Engineer: What surface does the binder cover, and what sequences are we starting from?

Analyst: It covers a patch of strands and neighbouring loops on a DUF1828 domain-containing protein, where aromatic surface lies among polar and charged side chains.

The target: MKTLNGKHGKLEKRRIWDVNKDMAKEIRFFASVLSCYTENDVLTIGIGNDPILPDRYLIISRFDDGEIDDSIGIQTYISEIEVANAIENIVLKKNSFTIDIKKKKENEVCARKIIINFDNIDTNLLVKYINEIFLNSSVKVIINI

The starting antibody Fv: VH: QVQLQESGPGLVKPSETLSLTCTVSGFSVSDYFLHWVRQAPGKGLEWLGVIFEDGKAQYNTPFTSRLTISVDTSKNQFSLKLSSVTAADTAVYYCARGDGGIIDHWGQGTLVTVSS VL: EIVLTQSPDFQSVTPKEKVTITCRASQSVYRSLHWYQQKPDQSPKLLIKHADELESGIPSRFSGSGSGTDFTLTINSLEAEDAATYYCQQSYDLPFTFGQGTKLEIK

This is the structural model for those sequences.
């Protein structure tokens, strides 16, 4: 089970992505829950539609091991697996968060673009974690709040 | 100073399309969620839909087949089209600015009557 | 969709008394619950956001409380100008929804 709080959760396998038609150039969802935390030197951003059992979510994490870009992972409710070094650029606006996925990683992430429209989240905390996760990475970060 | 103003015909015939425009000032339509809300005479508020900062809209369930919300960034306006109207669509229509889902500024509202 | 049920539908109140209006959500909306005031023949006005945050310019006699499914709007010493209809609204999940309203009259 994956939880946005990231603690003691366990991801259950789901049959998720069996549709093959134009299926995943873009993933888009609305979210009202943010969970940003650091645990055992892993920085995590979780954003989704429920803090406990989200059925729409994005997780970005950074492990402090090895090359910076290879230590940054992304997972959504579609792929349900963490894909390293997949983020090309991100844009944060007041109520939207957009992630562009590298073409070479498109099939693993099941998207080229992920768009989250959101409300009711601590944007200052999100900005803090974005800056820390992507520090010294090759990812282009635009924060436009 | 943030302002929103609805404009459009006050009378629409049954089966036709209700069309309204919201003209805004004091902010850019591309920086906020933009909402349409209506209120039938003597009734409560009914949320119709939202258009997000990127121009994508989401609608309340009963309206998904009849409602279109769109934005014109060059004119700093957003609009509502509701097709196939009936007397049940008679209401005051409000355009509104959202700080996300929190509606912090409302237009003055415009009454639209659907009548033969 | 998340249904918001307000109570009471209508209340007639003497000035300077304390007024309590409740809003119950059909599922948890956490703190994504907001309150609006609509005076006769006027547009709604935001009073309280995120359950308990008073909007700038709103008198301190208004307060909000609650989280999850049960929320309360309190007017701590009613004034004549507070005669209005009050609505709760959730922004936790689409579609966003309003409560049915609580009409408040002054005796």
């Amino acid at each position: 089970m994956k939880t946005l709080n990231g603690k003691h959760g366990k991801l259950e396998k789901r049959r998720i992505w069996d549709v093959n038609k134009d299926m995943a150039k873009e993933i888009r969802f609305f979210a009202s829950v943010l969970s940003c935390y650091t645990e055992n030197d892993v920085l995590t951003i979780g954003i989704g539609n429920d803090p406990i059992l989200p059925d729409r979510y994005l997780i970005i994490s950074r492990f402090d091991d090895g090359e910076i870009d290879d230590s940054i992972g992304i997972q959504t409710y579609i792929s349900e697996i963490e894909v390293a070094n997949a983020i090309e650029n991100i844009v944060l606006k007041k109520n939207s968060f957009t992630i562009d996925i590298k073409k070479k990683k498109e099939n693993e992430v099941c998207a080229r673009k992920i768009i989250i429209n959101f409300d009711n989240i601590d944007t200052n905390l999100l900005v803090k974690y974005i800056n820390e996760i992507f520090l010294n990475s090759s990812v282009k970060v635009i924060i436009n709040i | 100073q943030v302002q929103l103003q609805e404009s459009g015909p006050g009378l629409v015939k049954p089966s036709e399309t209700l069309s309204l425009t919201c003209t805004v000032s004091g902010f850019s339509v591309s920086d906020y969620f933009l909402h349409w809300v209506r209120q039938a005479p003597g009734k409560g508020l009914e949320w119709l839909g939202v258009i997000f900062e990127d121009g994508k809209a989401q609608y309340n369930t009963p309206f998904t087949s009849r409602l279109t919300i769109s934005v014109d960034t060059s004119k700093n306006q957003f609009s509502l089209k509701l097709s196939s109207v009936t007397a049940a669509d008679t209401a005051v229509y409000y355009c509104a600015r959202g700080d996300g889902g929190i509606i912090d500024h409302w237009g003055q509202g415009t009454l639209v009557t659907v009548s033969s | 969709e998340i249904v918001l049920t307000q109570s009471p539908d209508f209340q007639s109140v003497t000035p300077k008394e304390k007024v309590t209006i409740t809003c119950r959500a059909s599922q948890s909306v956490y703190r994504s619950l907001h309150w609006y005031q609509q005076k006769p023949d006027q547009s709604p006005k935001l009073l309280i956001k995120h359950a308990d945050e008073l909007e700038s310019g709103i008198p301190s006699r208004f307060s909000g409380s609650g989280s999850g499914t049960d929320f309360t709007l309190t007017i701590n010493s009613l004034e004549a100008e507070d005669a209005a209809t009050y609505y709760c609204q959730q922004s936790y999940d689409l579609p966003f929804t309003f409560g049915q309203g609580t009409k408040l009259e002054i005796k």

Nothing is measured in a lab: the structures are computed, and each effect is judged from the modelled interface. Binder residues are marked VH or VL and numbered sequentially along each chain.

Engineer: The first step combines VH F52N, VL H50L and VL L94F. What happens?

Analyst: VH Phe52 rests on target Asn117, VL His50 hydrogen-bonds to target Asn120, and VL Leu94 lies against target Phe30. Predicted affinity falls sharply, so the starting design remains the current lead. The model finds no reliable pose, and this step cannot separate the three swaps.

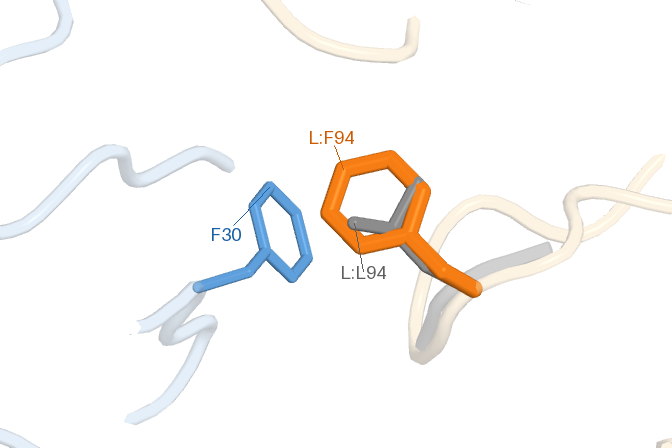
VL L94F laid onto the earlier pose near target Phe30, with the old side chain gray, the new one orange and the target blue. These views use one predicted model apiece and draw its polar contacts as dashes; the text goes by what most predictions agree on, which may be fewer bonds.

Engineer: What about VL L94F alone?

Analyst: The leucine, in CDR-L3, touches target Phe30. Predicted affinity is about the same, and the swap is not kept. Phenylalanine meets the same ring, while VL Tyr92 loses its backbone hydrogen bond to target Ser32. Either hydrophobic side chain seems to suit this spot.

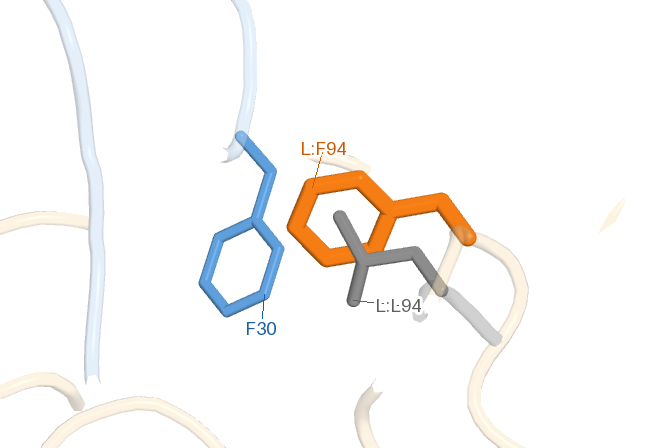
VL L94F beside target Phe30.

Engineer: And VH F52N alone?

Analyst: This removes the CDR-H2 ring lying on target Asn117. It is predicted to weaken binding greatly, so the phenylalanine stays. No dependable pose emerges, perhaps because a small amide cannot replace the ring's broad surface. This swap could account for the first step's loss, leaving the effect of VL H50L unknown.

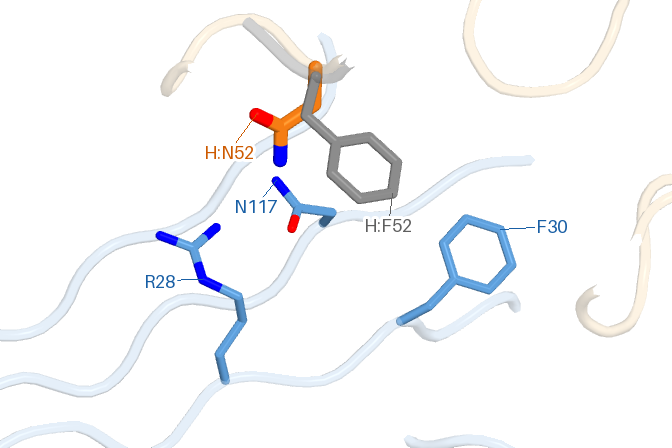
VH F52N laid onto the earlier pose, with target Arg28, Phe30 and Asn117.

Engineer: How does VH I102Q fare?

Analyst: The isoleucine, in CDR-H3, only grazes target Asp119 and Asn120. Predicted affinity rises, and this becomes the current lead. The glutamine makes no steady target contact, so the contacts don't explain the gain. Possibly a polar side chain is better suited to the neighbourhood of that polar loop.

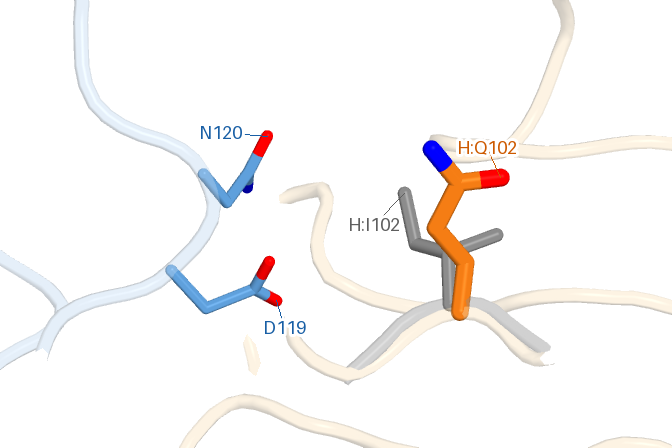
VH I102Q near target Asp119 and Asn120.

Engineer: What comes of VH D99L, VH I103L and VL Y30G together?

Analyst: VH Asp99 forms a salt bridge with target Lys94, VH Ile103 has no regular target partner, and VL Tyr30 rests on target Pro51. The variant is a far poorer predicted binder and is dropped. It has no trustworthy pose. Losing the charge pair or the ring could contribute, but the blame can't be divided here.

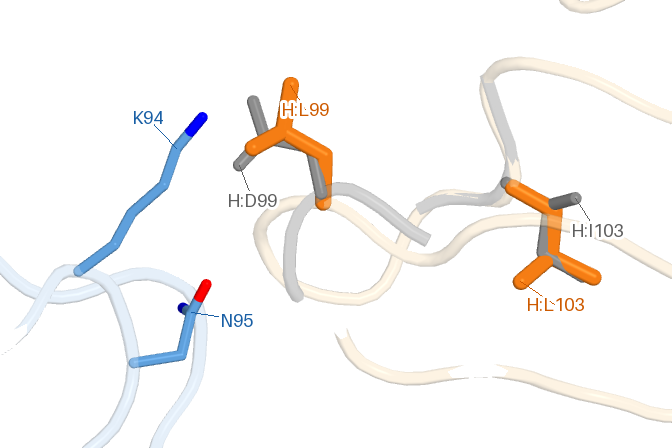
VH D99L and VH I103L laid onto the earlier pose, with target Lys94 and Asn95.

Engineer: What does VH K56N do?

Analyst: The lysine, in CDR-H2, lies along target Arg28. Predicted affinity hardly changes, and the current lead stands. Asparagine touches the same arginine, although VL hydrogen bonds to target Ser32 and Asn120 disappear. The lysine's length and charge appear dispensable in this design.

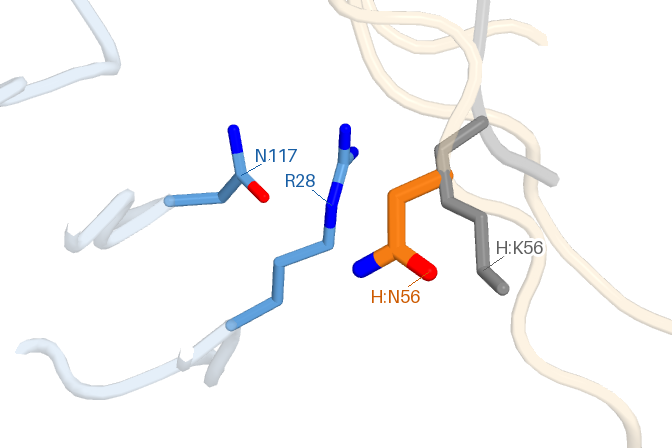
VH K56N with target Arg28 and Asn117.

Engineer: And VH G100N, in CDR-H3?

Analyst: The glycine brushes target Asn95 and Asp119. By the model, the variant is much less likely to bind, so glycine stays. There is no convincing pose to inspect. A side chain may crowd this spot, or the loop may need backbone angles that come most easily to glycine.

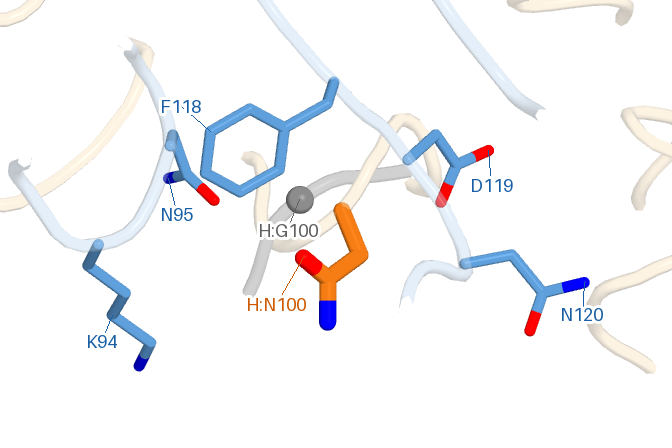
VH G100N with target Lys94, Asn95, Phe118, Asp119 and Asn120.

Engineer: What happens with VH F33W?

Analyst: This CDR-H1 phenylalanine contacts target Phe30 and Asn95. Predicted affinity decreases, and the swap is set aside. Tryptophan keeps both partners and adds target Asn117 and Phe118, but VH Phe52 loses touch with target Phe30. The larger ring may gain its reach at the expense of neighbouring packing.

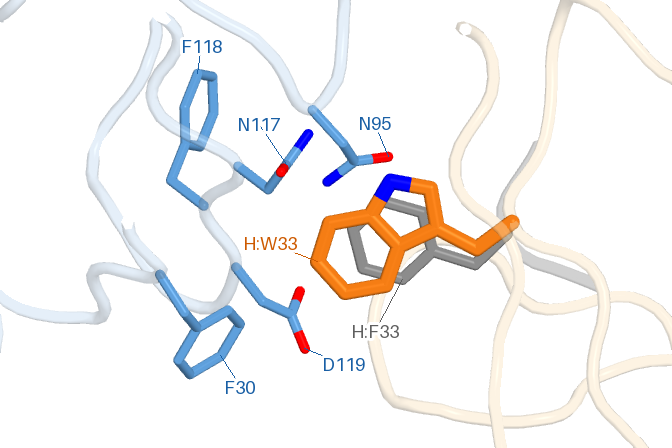
VH F33W with target Phe30, Asn95, Asn117 and Phe118.

Engineer: How about VL S91Y, Y92M and D93N, all in CDR-L3?

Analyst: VL Ser91 and Tyr92 hydrogen-bond through their backbones to target Ser32. The former also bonds to target Asp119, and the latter lies against target Ser32 and Val33. VL Asp93 skims target Phe30. The combination is predicted to weaken binding and is not kept. VL Tyr91 now meets target Phe30, while VL Met92 touches target Asn49 and VL Asn93 hydrogen-bonds to it. These contacts may not repay the lost ones, though no single swap can be blamed.

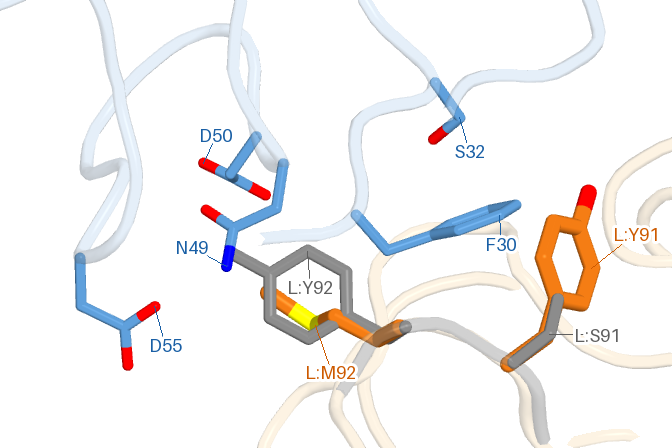
VL Y92M and VL S91Y near target Phe30, Ser32 and Asn49, with the old binder laid onto the new pose.

Engineer: What if the only swap is VL D93F?

Analyst: The aspartate has just a glancing contact with target Phe30. Predicted affinity falls, so it stays. The new ring only brushes target Asn49, which suggests that a well-solvated charge is exchanged for a hydrophobic group with little to cover it.

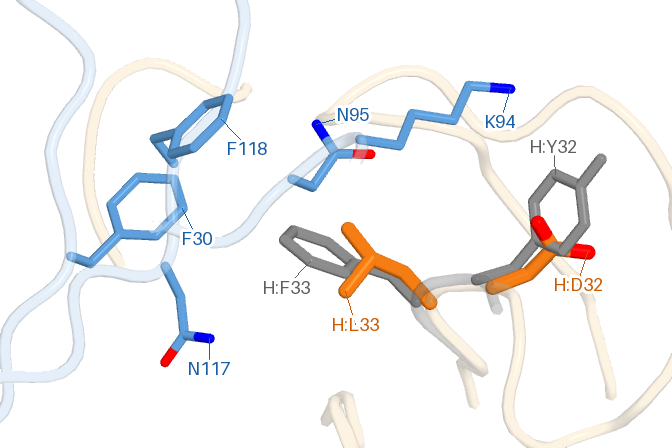
VL D93F with target Phe30 and Asn49.

Engineer: And VL S91F alone?

Analyst: Before that comes a step I have passed over. In order, it falls just ahead of VL D93F and starts from the same current lead: VH Y32D, F33L and D54E. VH Tyr32 grazes target Lys94, VH Phe33 contacts target Phe30 and Asn95, and VH Asp54 forms a salt bridge with target Arg28. Predicted affinity decreases steeply, and the set is dropped. Without a reliable pose, lost ring packing and altered salt-bridge geometry are only possibilities.

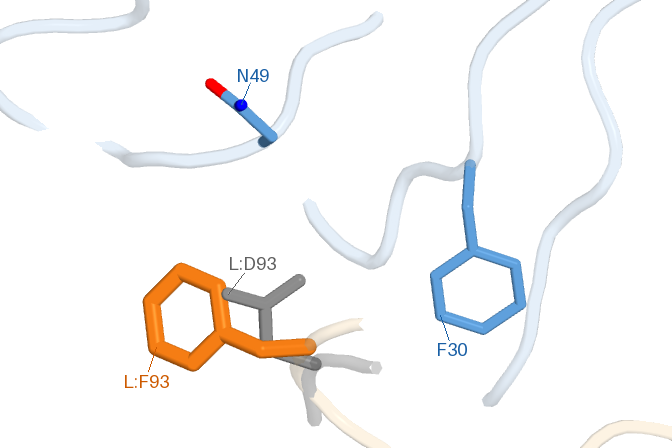
VL D93F is drawn here with target Phe30 and Asn49, whereas the preceding view in fact shows VH F33L and VH Y32D on the earlier pose near target Phe30, Lys94 and Asn95.

Engineer: What does VL S91F do, then?

Analyst: The serine hydrogen-bonds to target Asp119 and, through its backbone, to target Ser32. The variant is a better predicted binder and becomes the current lead. The ring lies against target Phe30 and Asp119, while VH Phe33 trades target Phe30 for Asn117. Added packing may outweigh the lost bonds. The similar tyrosine comes with two other swaps, so either those or its hydroxyl could explain the contrast.

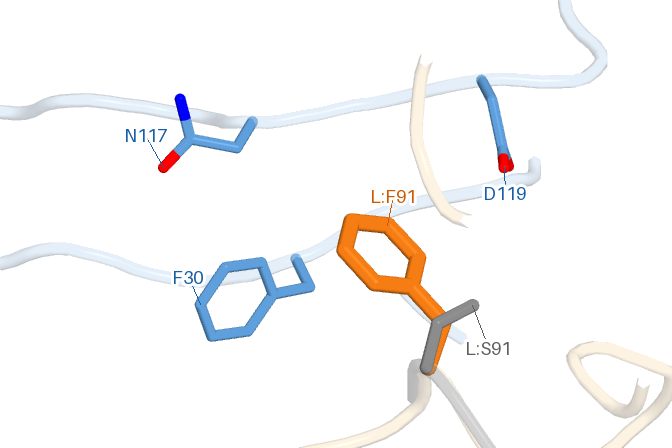
VL S91F near target Phe30, Asn117 and Asp119, with the old binder laid onto the new pose.

Engineer: How does VL Y30G fare by itself?

Analyst: The tyrosine, in CDR-L1, now covers target Val33, Asp50 and Pro51. Removing it is predicted to weaken binding, and the current lead is unchanged. Glycine makes no lasting contact, so this position probably needs a side chain that reaches the target loop.

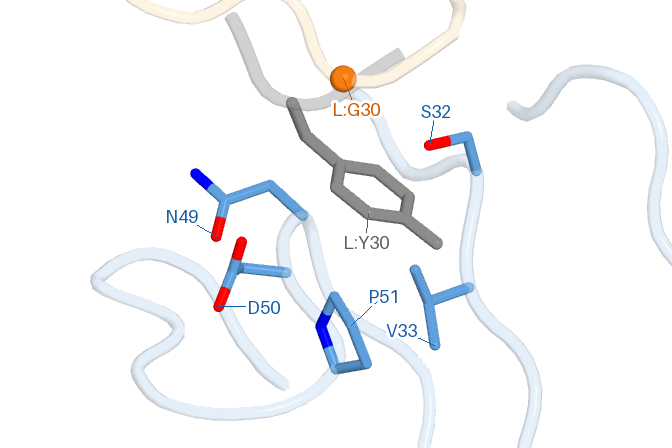
VL Y30G with target Val33, Asp50 and Pro51.

Engineer: What about VH F33N, VH D99A and VL Y30K together?

Analyst: VH Phe33 touches target Asn95 and Asn117, VH Asp99 pairs with target Lys94, and VL Tyr30 has the contacts just described. Predicted affinity increases, and all three enter the current lead. VL Lys30 lies against target Asp50 and Asp55 and hydrogen-bonds to the backbone of target Leu53. VH Ala99 meets target Asn95, while VH Asn33 only skims target Asn117. Nearby, VH Gly100 gains a backbone-to-backbone hydrogen bond with target Phe118, and VH Gln102 bonds to target Asp119. Lysine plausibly suits the acidic loop, and the smaller VH residues may let CDR-H3 settle closer, but none is tested alone.

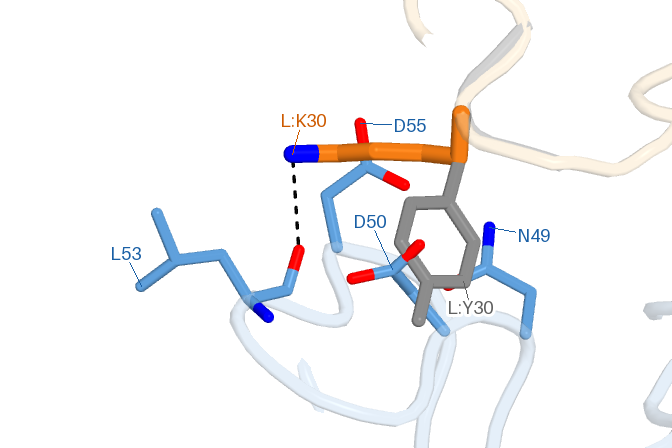
VL Y30K near target Asp50, Leu53 and Asp55, with the old binder laid onto the new pose.

Engineer: And VH Y32F, VH G100I and VL F96L?

Analyst: VH Tyr32 grazes target Asn95, VH Gly100 has its backbone bond to target Phe118, and VL Phe96 rests on target Phe30. Predicted affinity falls a long way, and the set is rejected. VH Phe32 still grazes the same partner. VH Ile100 presses against target Phe30, Ala31, Asn117, Phe118 and Asp119 but lacks the backbone bond, and VL Leu96 scarcely reaches target Phe30. Crowding at VH position 100 would fit the asparagine result too, although the other swaps may contribute.

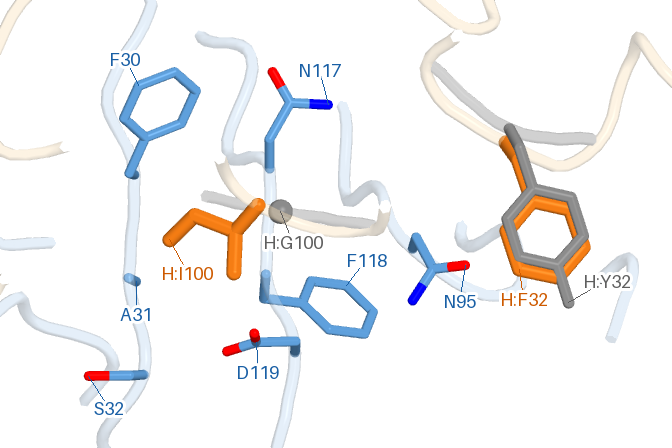
VH G100I and VH Y32F with target Phe30, Asn95, Asn117, Phe118 and Asp119.

Engineer: Which design is best overall?

Analyst: The one carrying VH F33N, D99A and I102Q with VL Y30K and S91F. It is a far better predicted binder than the start, and its interface is modelled with confidence.

Its sequences: VH: QVQLQESGPGLVKPSETLSLTCTVSGFSVSDYNLHWVRQAPGKGLEWLGVIFEDGKAQYNTPFTSRLTISVDTSKNQFSLKLSSVTAADTAVYYCARGAGGQIDHWGQGTLVTVSS VL: EIVLTQSPDFQSVTPKEKVTITCRASQSVKRSLHWYQQKPDQSPKLLIKHADELESGIPSRFSGSGSGTDFTLTINSLEAEDAATYYCQQFYDLPFTFGQGTKLEIK

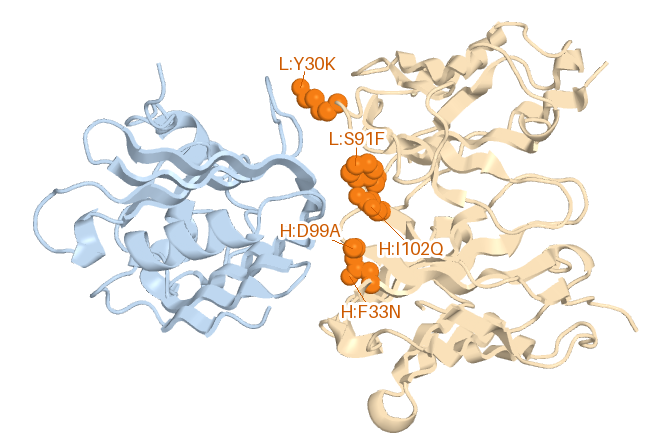
The whole final complex, with the target pale blue, the binder pale orange and side chains that differ from the start as orange spheres.

Engineer: So what does this target want from a binder?

Analyst: The predictions favor hydrophobic cover for target Phe30: phenylalanine at VH 52, which also meets target Arg28 and Asn117, alongside VL Phe96 and leucine or phenylalanine at VL 94. Phenylalanine is also favored at VL 91, though its packing does not persist in the final model.

Around that centre they favor polar partners: VH Asp31, Asp54 and Lys56 opposite target Lys94, Arg28 and Glu26 respectively, and VH Gln102 and VL His50 at the loop bearing target Asp119 and Asn120. VL 30 appears to need reach, and lysine there does well together with the small VH Asn33 and Ala99. VH 100 is best left as glycine, its backbone bonded to target Phe118.

They argue against asparagine at VH 52, side chains at VH 100, tryptophan at VH 33, glycine at VL 30 and phenylalanine at VL 93. On this surface, touching more residues does not by itself raise predicted affinity.